# Side-chain changes in a minibinder against a Weissella YigZ family protein

The target was a YigZ family protein from Weissella.

Target sequence: MVEPYITIAPDTFTFEQVLKKSRFIVDLKRVSSEDEARDFIASIKKLHPKANHHVWAYTLGPNMEVQRASDDGEPSGTAAGPMLEVIKNNELHDIVVVQTRYFGGIKLGAGGLIRAYAGTLAQAVEAAQRVERIEQLLVAIRVDYAQLESLQYWLTQNAYLTHDISYAEQVTLQVAVDQNVFDQFEQDILEQTKGRTQLIKIAPTWIEVPYLRSVNGQTRTRR

Starting minibinder sequence: RSMAEVARAVAFDVMVLSDDPREIERLVRERVGEVEPGDRLEFAERMERGSDDQAREHPGYAEVLAKVRRAADAEAARLRRS

Computed backbone of the complex, before any changes:
């Protein structure tokens, strides 16, 4: 099983602030390939053709196998590196960041630029909708039509995600279940259906749950 | 994450928050103080080492990380005396 990993929700997220009259505009997007990352970078450059800099960074893969960044004309080490560090410190995977700067006439110095690029991105990440991607076991549950409504209600009340429902002579639900609770889940389903069911483990699948900053090192949203 | 990885990330966070040596010293003491008492000395020492490592890997951070390193060293010294 692959370890859970963090990314942002699929929609583009934008955050902006002004520091010493310079505008810093962060655009975040989930991406699954370098081509997608490069296409997004190009689109932001097209959106802000008169901006002084379009600094970017991206990470891809469950182990961040791909890490790329560019200062885009800012002094070396002042923008792209700090931004990549924010991405890594927040354990963000499958993400592209473009930070656009319109120079406002006040120089920030190297330390000021580091803080501007890293700090603006950090604020954007805090405001963005983050998700945790979790590998689970996809389980097929076959039941009679008479049991469907009560089973669906029970699944919903217990925060189980139904991936698919197929309707034939019987109904087959495909439900994502954490492997650690599968044995209890099986017992609960047998109780709910009065033993009139068949459960089959199918395959690993991915679910996405809202990321909540941990308290005492625990994730709060999964069942 | 290991203590070393956390200490490195905290050193980076302090660098991002301030370039004022007095504020950096305050932030370092605050963040070390959030660690369990028995681990604080090791954490401060790992912040010092993590600042050095990051400055070596990223020369552009070196001036600000030198301030963080000195603050972490001072906090470690303070903890050794207590």
């Amino acid at each position: 099983m692959v370890e859970p990993y963090i990314t942002i929700a699929p929609d583009t997220f934008t955050f902006e602030q002004v520091l010493k009259k310079s505008r810093f505009i962060v655009d975040l997007k989930r991406v699954s390939s370098e081509d997608e990352a490069r296409d997004f970078i190009a689109s932001i450059k097209k959106l802000h053709p008169k901006a002084n800099h379009h600094v970017w960074a991206y990470t891809l893969g469950p182990n961040m196998e791909v890490q790329r960044a560019s200062d885009d004309g800012e002094p070396s080490g002042t923008a792209a590196g700090p931004m990549l560090e924010v991405i890594k410190n927040n354990e963000l995977h499958d993400i592209v960041v473009v930070q656009t700067r319109y120079f406002g006439g006040i120089k920030l110095g190297a330390g000021g630029l580091i803080r501007a690029y890293a700090g603006t991105l950090a604020q954007a990440v805090e405001a963005a909708q983050r998700v945790e991607r979790i590998e689970q076991l996809l389980v097929a549950i076959r039941v009679d039509y008479a049991q469907l409504e009560s089973l669906q209600y029970w699944l919903t009340q217990n925060a189980y995600l139904t991936h698919d429902i197929s309707y034939a002579e019987q109904v087959t639900l495909q439900v994502a279940v954490d492997q650690n609770v599968f044995d209890q889940f099986e017992q609960d389903i047998l109780e709910q259906t009065k033993g009139r069911t068949q459960l089959i483990k199918i395959a690993p699948t991915w679910i996405e749950v809202p990321y909540l900053r941990s308290v005492n090192g625990q994730t709060r949203t999964r069942r | 994450r290991s203590m070393a990885e956390v200490a490195r990330a905290v050193a980076f966070d302090v660098m991002v928050l301030s370039d004022d040596p007095r504020e950096i010293e305050r932030l370092v003491r605050e963040r070390v103080g959030e660690v369990e008492p028995g681990d604080r000395l090791e954490f401060a020492e790992r912040m010092e080492r993590g600042s050095d490592d990051q400055a070596r890997e990223h020369p552009g951070y070196a001036e600000v990380l030198a301030k963080v390193r000195r603050a972490a060293d001072a906090e470690a010294a303070r903890l050794r005396r207590s």

The structures and binding effects described here are all model predictions, and experiments might show something different.

Mutant 1. The binder changes Arg1→Gln + Val64→Tyr greatly increased predicted affinity over the starting design. Arg1 had only grazed the target's Asn89 and Glu91, whereas Gln1 settled against Glu91. In the binder's fourth helix, Val64 had just reached target Arg115. The larger Tyr64 lay against target Gly111 and Ile114 and made a hydrogen bond to the Gly111 backbone. Glycine leaves the backbone of a helix exposed, which plausibly suited a flat ring with a hydroxyl at its tip. The binder's pose also shifted, and since the changes came together, neither could take the credit alone. Both were carried forward in the running best.

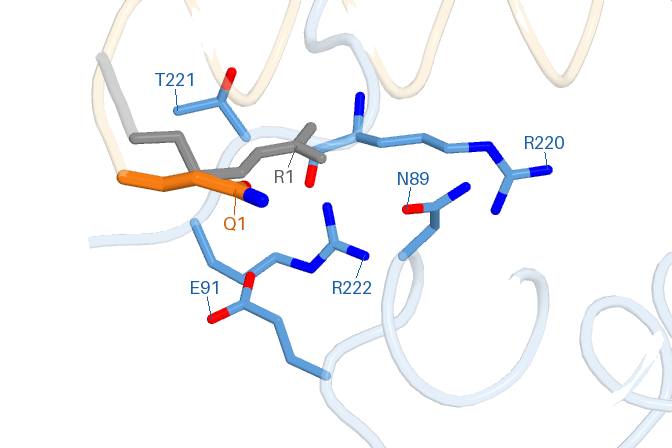
Arg1→Gln beside target Asn89, Glu91 and Arg222, with the old side chain in gray, the new one in orange and target residues in blue. Throughout, dashed lines are the polar contacts of just the one model drawn; the discussion ignores those that don't recur across predictions.

Mutant 2. Glu34→Tyr ranked far lower than the running best. Glu34, in the binder's second helix, had made no lasting contact with the target, yet with tyrosine there the binder could not be placed reliably. The contacts did not explain this. Trading a charged side chain for a bulky aromatic one may have disturbed the binder's own structure. Glu34 was kept.

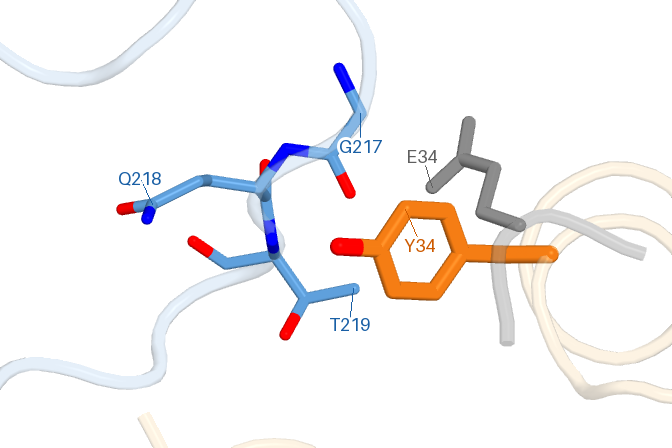
Glu34→Tyr overlaid on the earlier design's pose, near target Gly217, Gln218 and Thr219.

Mutant 3. The calculation strongly disfavored Asp19→Tyr. From the loop after the binder's first helix, Asp19 had rested against target Arg115 and formed a salt bridge with it. The mutant had no dependable binding geometry. Tyrosine can stack with arginine, but it lacks the negative charge of aspartate and needs much more room, so losing a compact charge partner for Arg115 was a likely cause. The change was dropped.

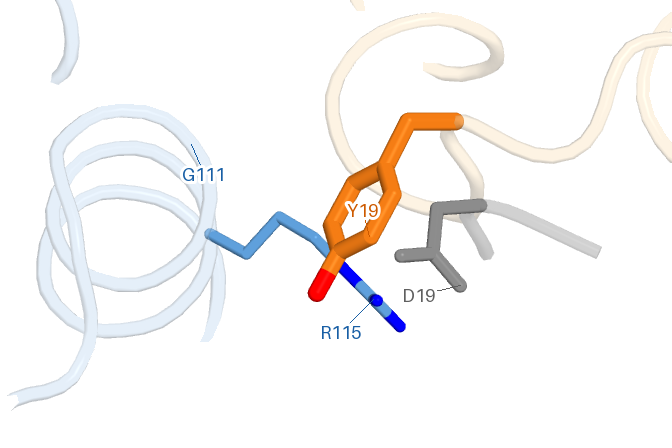
Asp19→Tyr with target Gly111 and Arg115.

Mutant 4. With Ser18→Pro, the binder was predicted to bind far worse. Ser18 sat in the same loop and had only brushed target Arg115, so there was little direct contact to lose. Even so, the mutant's position on the target became uncertain. Proline restricts the backbone and removes an amide hydrogen, and it may have bent the loop that presented the neighboring Asp19 to Arg115. Serine stayed.

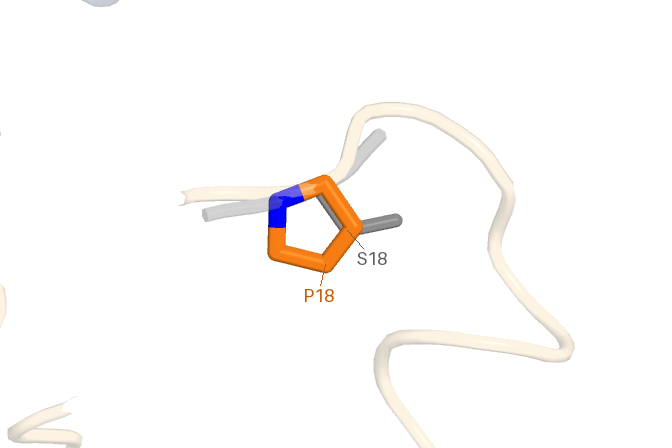
Ser18→Pro overlaid on the earlier design's pose, with no target residue near enough to be drawn.

Mutant 5. Tyr61→Trp ranked far higher than the running best. In the binder's fourth helix, Tyr61 had leaned on target Pro82 and Ile114. Trp61 kept those contacts, extended to Gly81 and Glu85, and formed a hydrogen bond with the backbone of Gly77 in a target loop. Elsewhere, binder Arg8 gained a salt bridge to target Glu85. The broader indole ring probably covered this glycine and proline surface more fully, while its NH offered a donor for a backbone carbonyl. Trp61 joined Gln1 and Tyr64 in the running best.

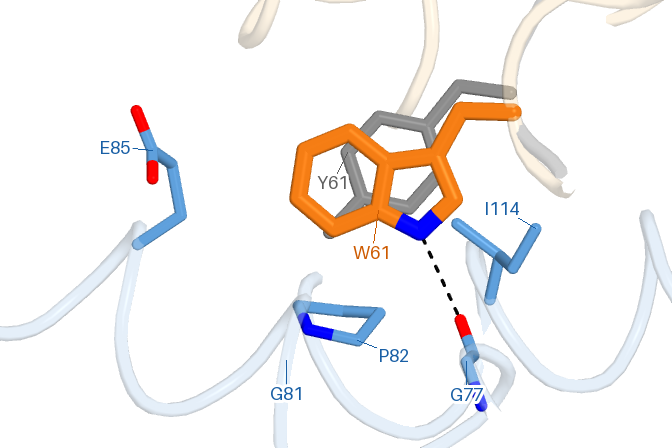
Tyr61→Trp among target Gly77, Gly81, Pro82, Glu85 and Ile114.

Mutant 6. Predicted affinity was essentially unchanged by Met15→Leu. Met15, in the binder's first helix, had made glancing contact with target Ile114 and Arg115. Leu15 formed a hydrogen bond to Arg115 through its own backbone, while binder Phe12 lost touch with target Val86. The gain and loss may have offset each other, or both may have mattered little in this exchange of similarly sized hydrophobic residues. The running best retained methionine.

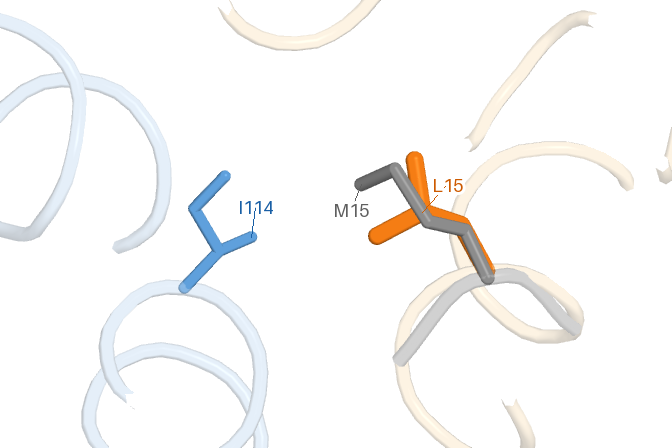
Met15→Leu next to target Ile114.

Mutant 7. Glu34→Ser + Phe43→His was heavily disfavored by the calculation. In the running best, binder Glu34 had lightly touched target Gln218, and Phe43, in the binder's third helix, had no persistent partner on the target. The mutant yielded no trustworthy arrangement of the two chains, which so little lost contact could hardly explain. Serine supports a helix less well than glutamate, and histidine is more polar than phenylalanine, so either change might have unsettled the binder's fold. Neither was kept.

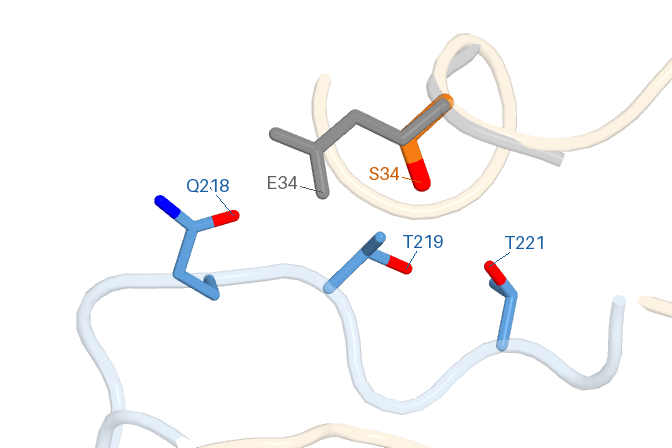
Glu34→Ser overlaid on the earlier design's pose, with target Gln218, Thr219 and Thr221.

Mutant 8. Phe12→Tyr caused a large decrease in predicted affinity. From the binder's first helix, Phe12 had nestled against target Pro82, Glu85, Val86 and Ala118. Tyr12 still met Pro82, Glu85 and Val86 and added a hydrogen bond to the Pro82 backbone, but it no longer reached Ala118. A hydroxyl must shed water to enter a largely nonpolar site, and it can also push the ring out of position. The new hydrogen bond apparently did not repay those costs, and phenylalanine remained.

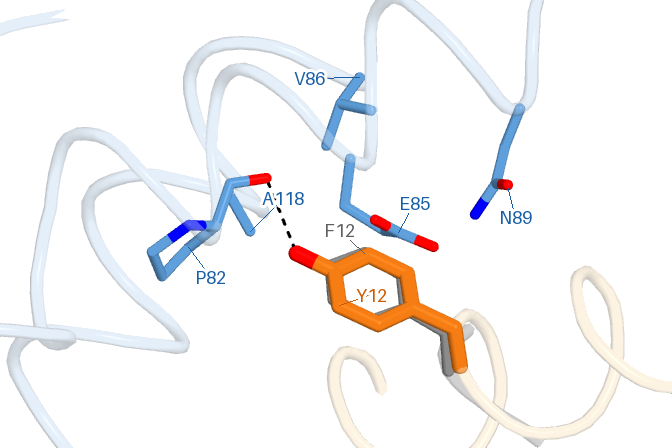
Phe12→Tyr with target Pro82, Glu85, Val86, Asn89 and Ala118.

Mutant 9. The pair Asp13→Thr + Met15→Ile ranked far lower. In the binder's first helix, Asp13 had skimmed target Asn216, and Thr13 found no regular partner. Ile15 kept the faint contact of methionine with target Arg115 but not with Ile114. Binder Phe12 again lost target Val86, although that had happened without penalty in mutant 6. Threonine and isoleucine both branch close to the backbone and may have strained the helix carrying Phe12, but their separate effects were unknown. Both changes were discarded.

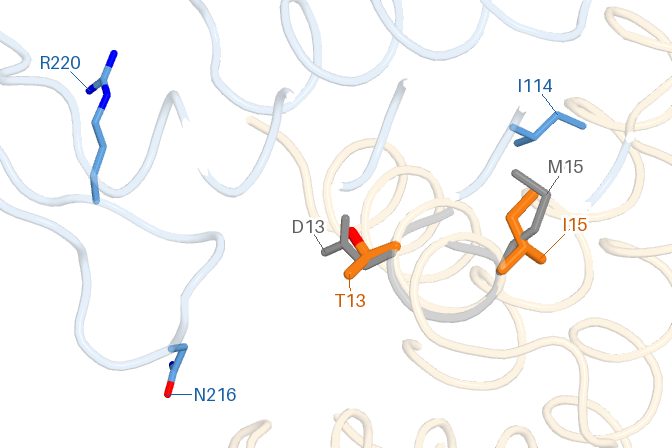
Asp13→Thr + Met15→Ile with target Ile114, Asn216 and Arg220.

Mutant 10. Ser2→Ala + Val35→Arg ranked about level with the running best. Both positions lay in binder loops, and neither engaged the target consistently before or after the change. Even the added positive charge found no stable partner, which fitted the neutral result. The running best stayed as it was.

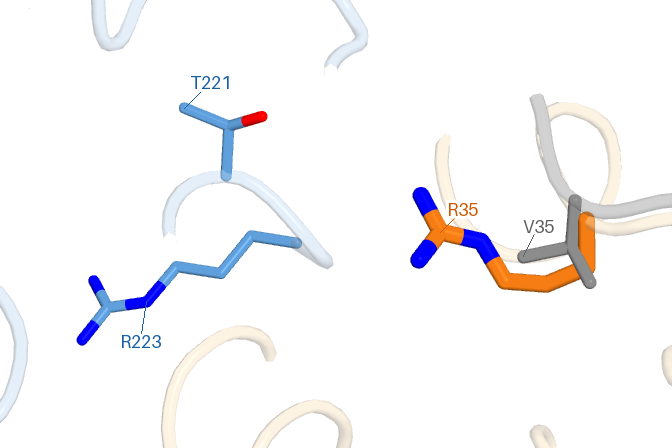
Val35→Arg with target Thr221 and Arg223.

Mutant 11. Predicted affinity decreased sharply with Phe12→Gly. The change removed the whole side chain that had spanned target Pro82, Glu85, Val86 and Ala118, and the binder no longer had a well-defined placement. Glycine probably left that patch uncovered, and its flexibility may also have loosened the binder's first helix. The change was not carried forward.

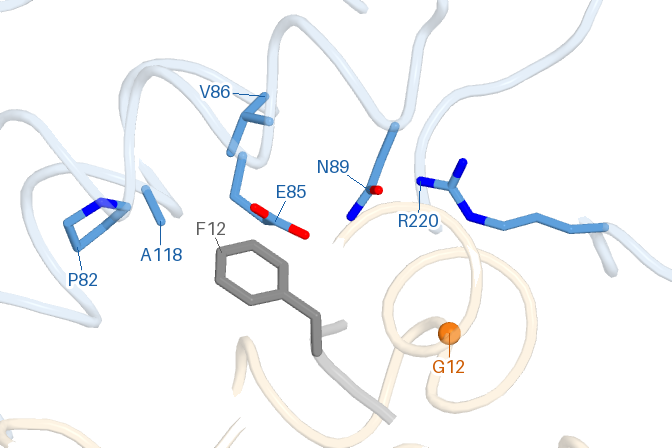
Phe12→Gly overlaid on the earlier design's pose, with target Pro82, Glu85, Val86, Asn89 and Ala118.

Mutant 12. A binder carrying Ala9→Leu + Tyr64→Ile was predicted to bind much worse. In its first helix, Leu9 sat against target Asn89 just as alanine had, gaining no new partner from its extra bulk. Ile64 still met target Gly111 but lost the backbone hydrogen bond and the contact with Ile114. Binder Phe12 also parted from target Ala118. Losing the reach and hydroxyl of tyrosine was a plausible cause, though leucine could also have nudged the first helix out of place. Ala9 and Tyr64 were retained.

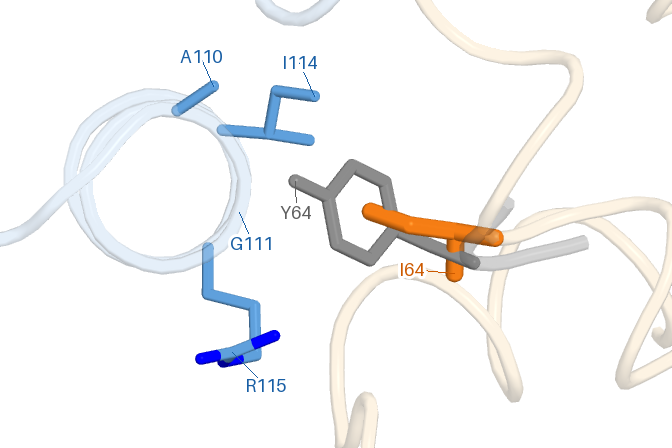
Tyr64→Ile with target Ala110, Gly111, Ile114 and Arg115.

Mutant 13. Phe12→Ile was strongly disfavored by the calculation. Where the phenyl ring had stretched from target Pro82, Glu85 and Val86 across to Ala118, isoleucine gave no convincing bound arrangement. Hydrophobic character alone was evidently insufficient. Together with the tyrosine and glycine mutants, this suggested that the site needed a flat, nonpolar ring of about the size of phenylalanine, which stayed in the running best.

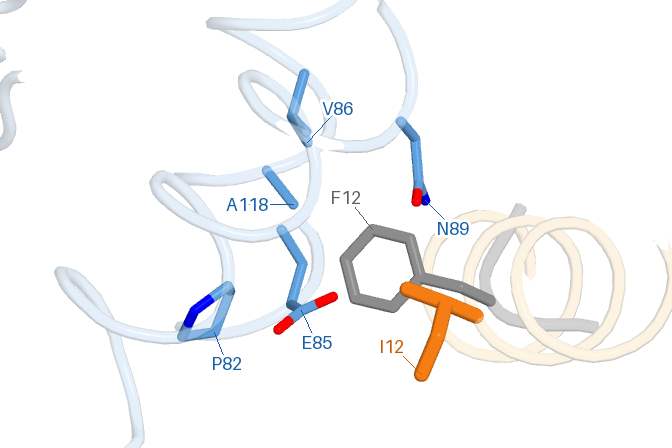
Phe12→Ile with target Pro82, Glu85, Val86, Asn89 and Ala118.

Mutant 14. The calculation neither favored nor disfavored Gln54→Leu. Gln54, in the binder's third helix, had made only marginal contact with target Glu85, and leucine did the same. A polar and a nonpolar side chain thus fared alike, probably because the position lay at the rim of the interface. Glutamine was kept.

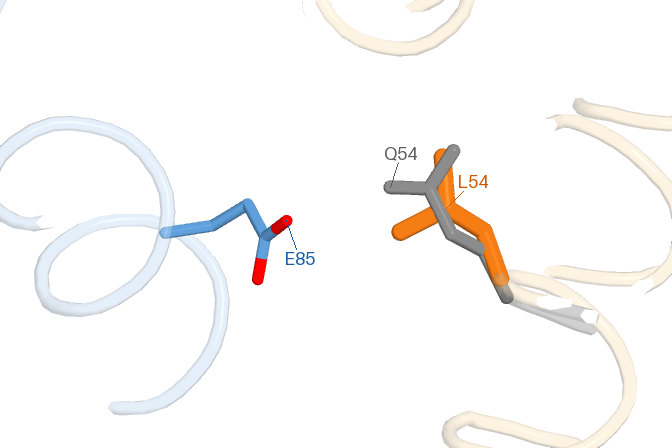
Gln54→Leu beside target Glu85.

Mutant 15. Gln54→Asn + Tyr64→Trp ranked much lower than the running best. Binder Asn54 remained on the fringe of target Glu85. Trp64 covered target Gly111 and Ile114 and also reached Ala110, but the hydrogen bond to the Gly111 backbone disappeared, as did the salt bridge between binder Arg8 and target Glu85. The tolerance for leucine at position 54 made tryptophan the likelier cause, although neither change was tested alone. Wider coverage seemingly could not replace the lost polar interactions, and the pair was dropped.

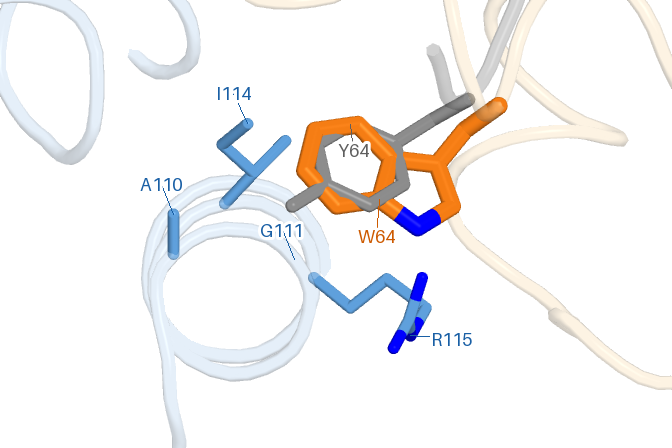
Tyr64→Trp with target Ala110, Gly111, Ile114 and Arg115.

Mutant 16. Val16→Gln decreased predicted affinity by a wide margin. Val16, in the binder's first helix, had rested on target Ala118. Gln16 preserved that contact, added one with Arg115 and made a hydrogen bond to the backbone of target Gly119, so the contacts alone did not account for the decline. Holding a long, flexible amide still and taking it out of water may have cost more than the new interactions returned. Valine stayed.

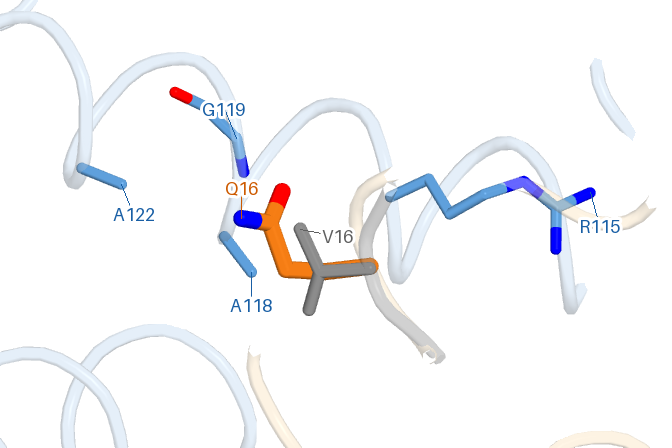
Val16→Gln with target Arg115, Ala118, Gly119 and Ala122.

The best design overall was mutant 5, which carried Arg1→Gln + Tyr61→Trp + Val64→Tyr. It was predicted to bind far better than the starting design, and its interface was modelled with confidence.

Final minibinder sequence: QSMAEVARAVAFDVMVLSDDPREIERLVRERVGEVEPGDRLEFAERMERGSDDQAREHPGWAEYLAKVRRAADAEAARLRRS

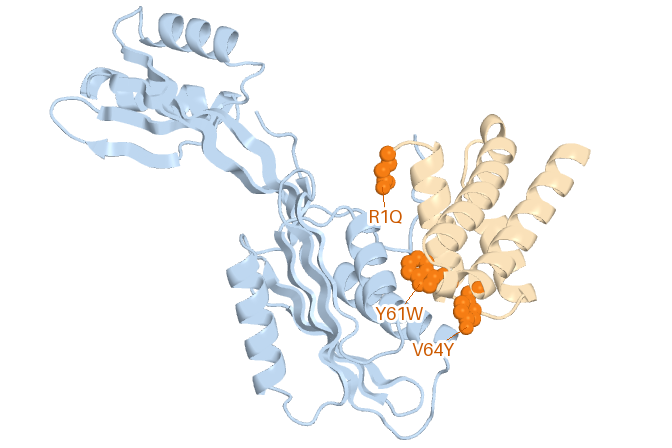
The whole final complex, with the target in pale blue, the binder in pale orange and the side chains that differ from the start as orange spheres.

The predictions favored a binder that covered the target's helical surface around Pro82 and Ile114 with aromatic side chains, each matched to its own site. At binder position 12, phenylalanine spanned target Pro82, Glu85, Val86 and Ala118 and far outranked tyrosine, isoleucine and glycine. At position 61, tryptophan combined broad coverage with a hydrogen bond to the backbone of target Gly77. At position 64, tyrosine lay over target Gly111 and Ile114 and bonded to the Gly111 backbone, though all the evidence there came from paired changes.

Around those rings, the predictions favored a compact, nonpolar valine at binder position 16 against target Ala118, and a negatively charged aspartate at position 19 for target Arg115. The best design also paired binder Arg8 with target Glu85, Ala9 with target Asn89 and Gln1 with target Glu91, although none of those binder positions was varied alone.

The calculation disfavored polar substitutions at binder positions 12 and 16 even when they added hydrogen bonds, as well as proline at position 18 and the combination of threonine at 13 with isoleucine at 15. Positions with little target contact also called for care: the changes at 2, 35 and leucine at 54 were about neutral, but both mutants that replaced binder Glu34, one of them alongside Phe43, were predicted to bind far worse.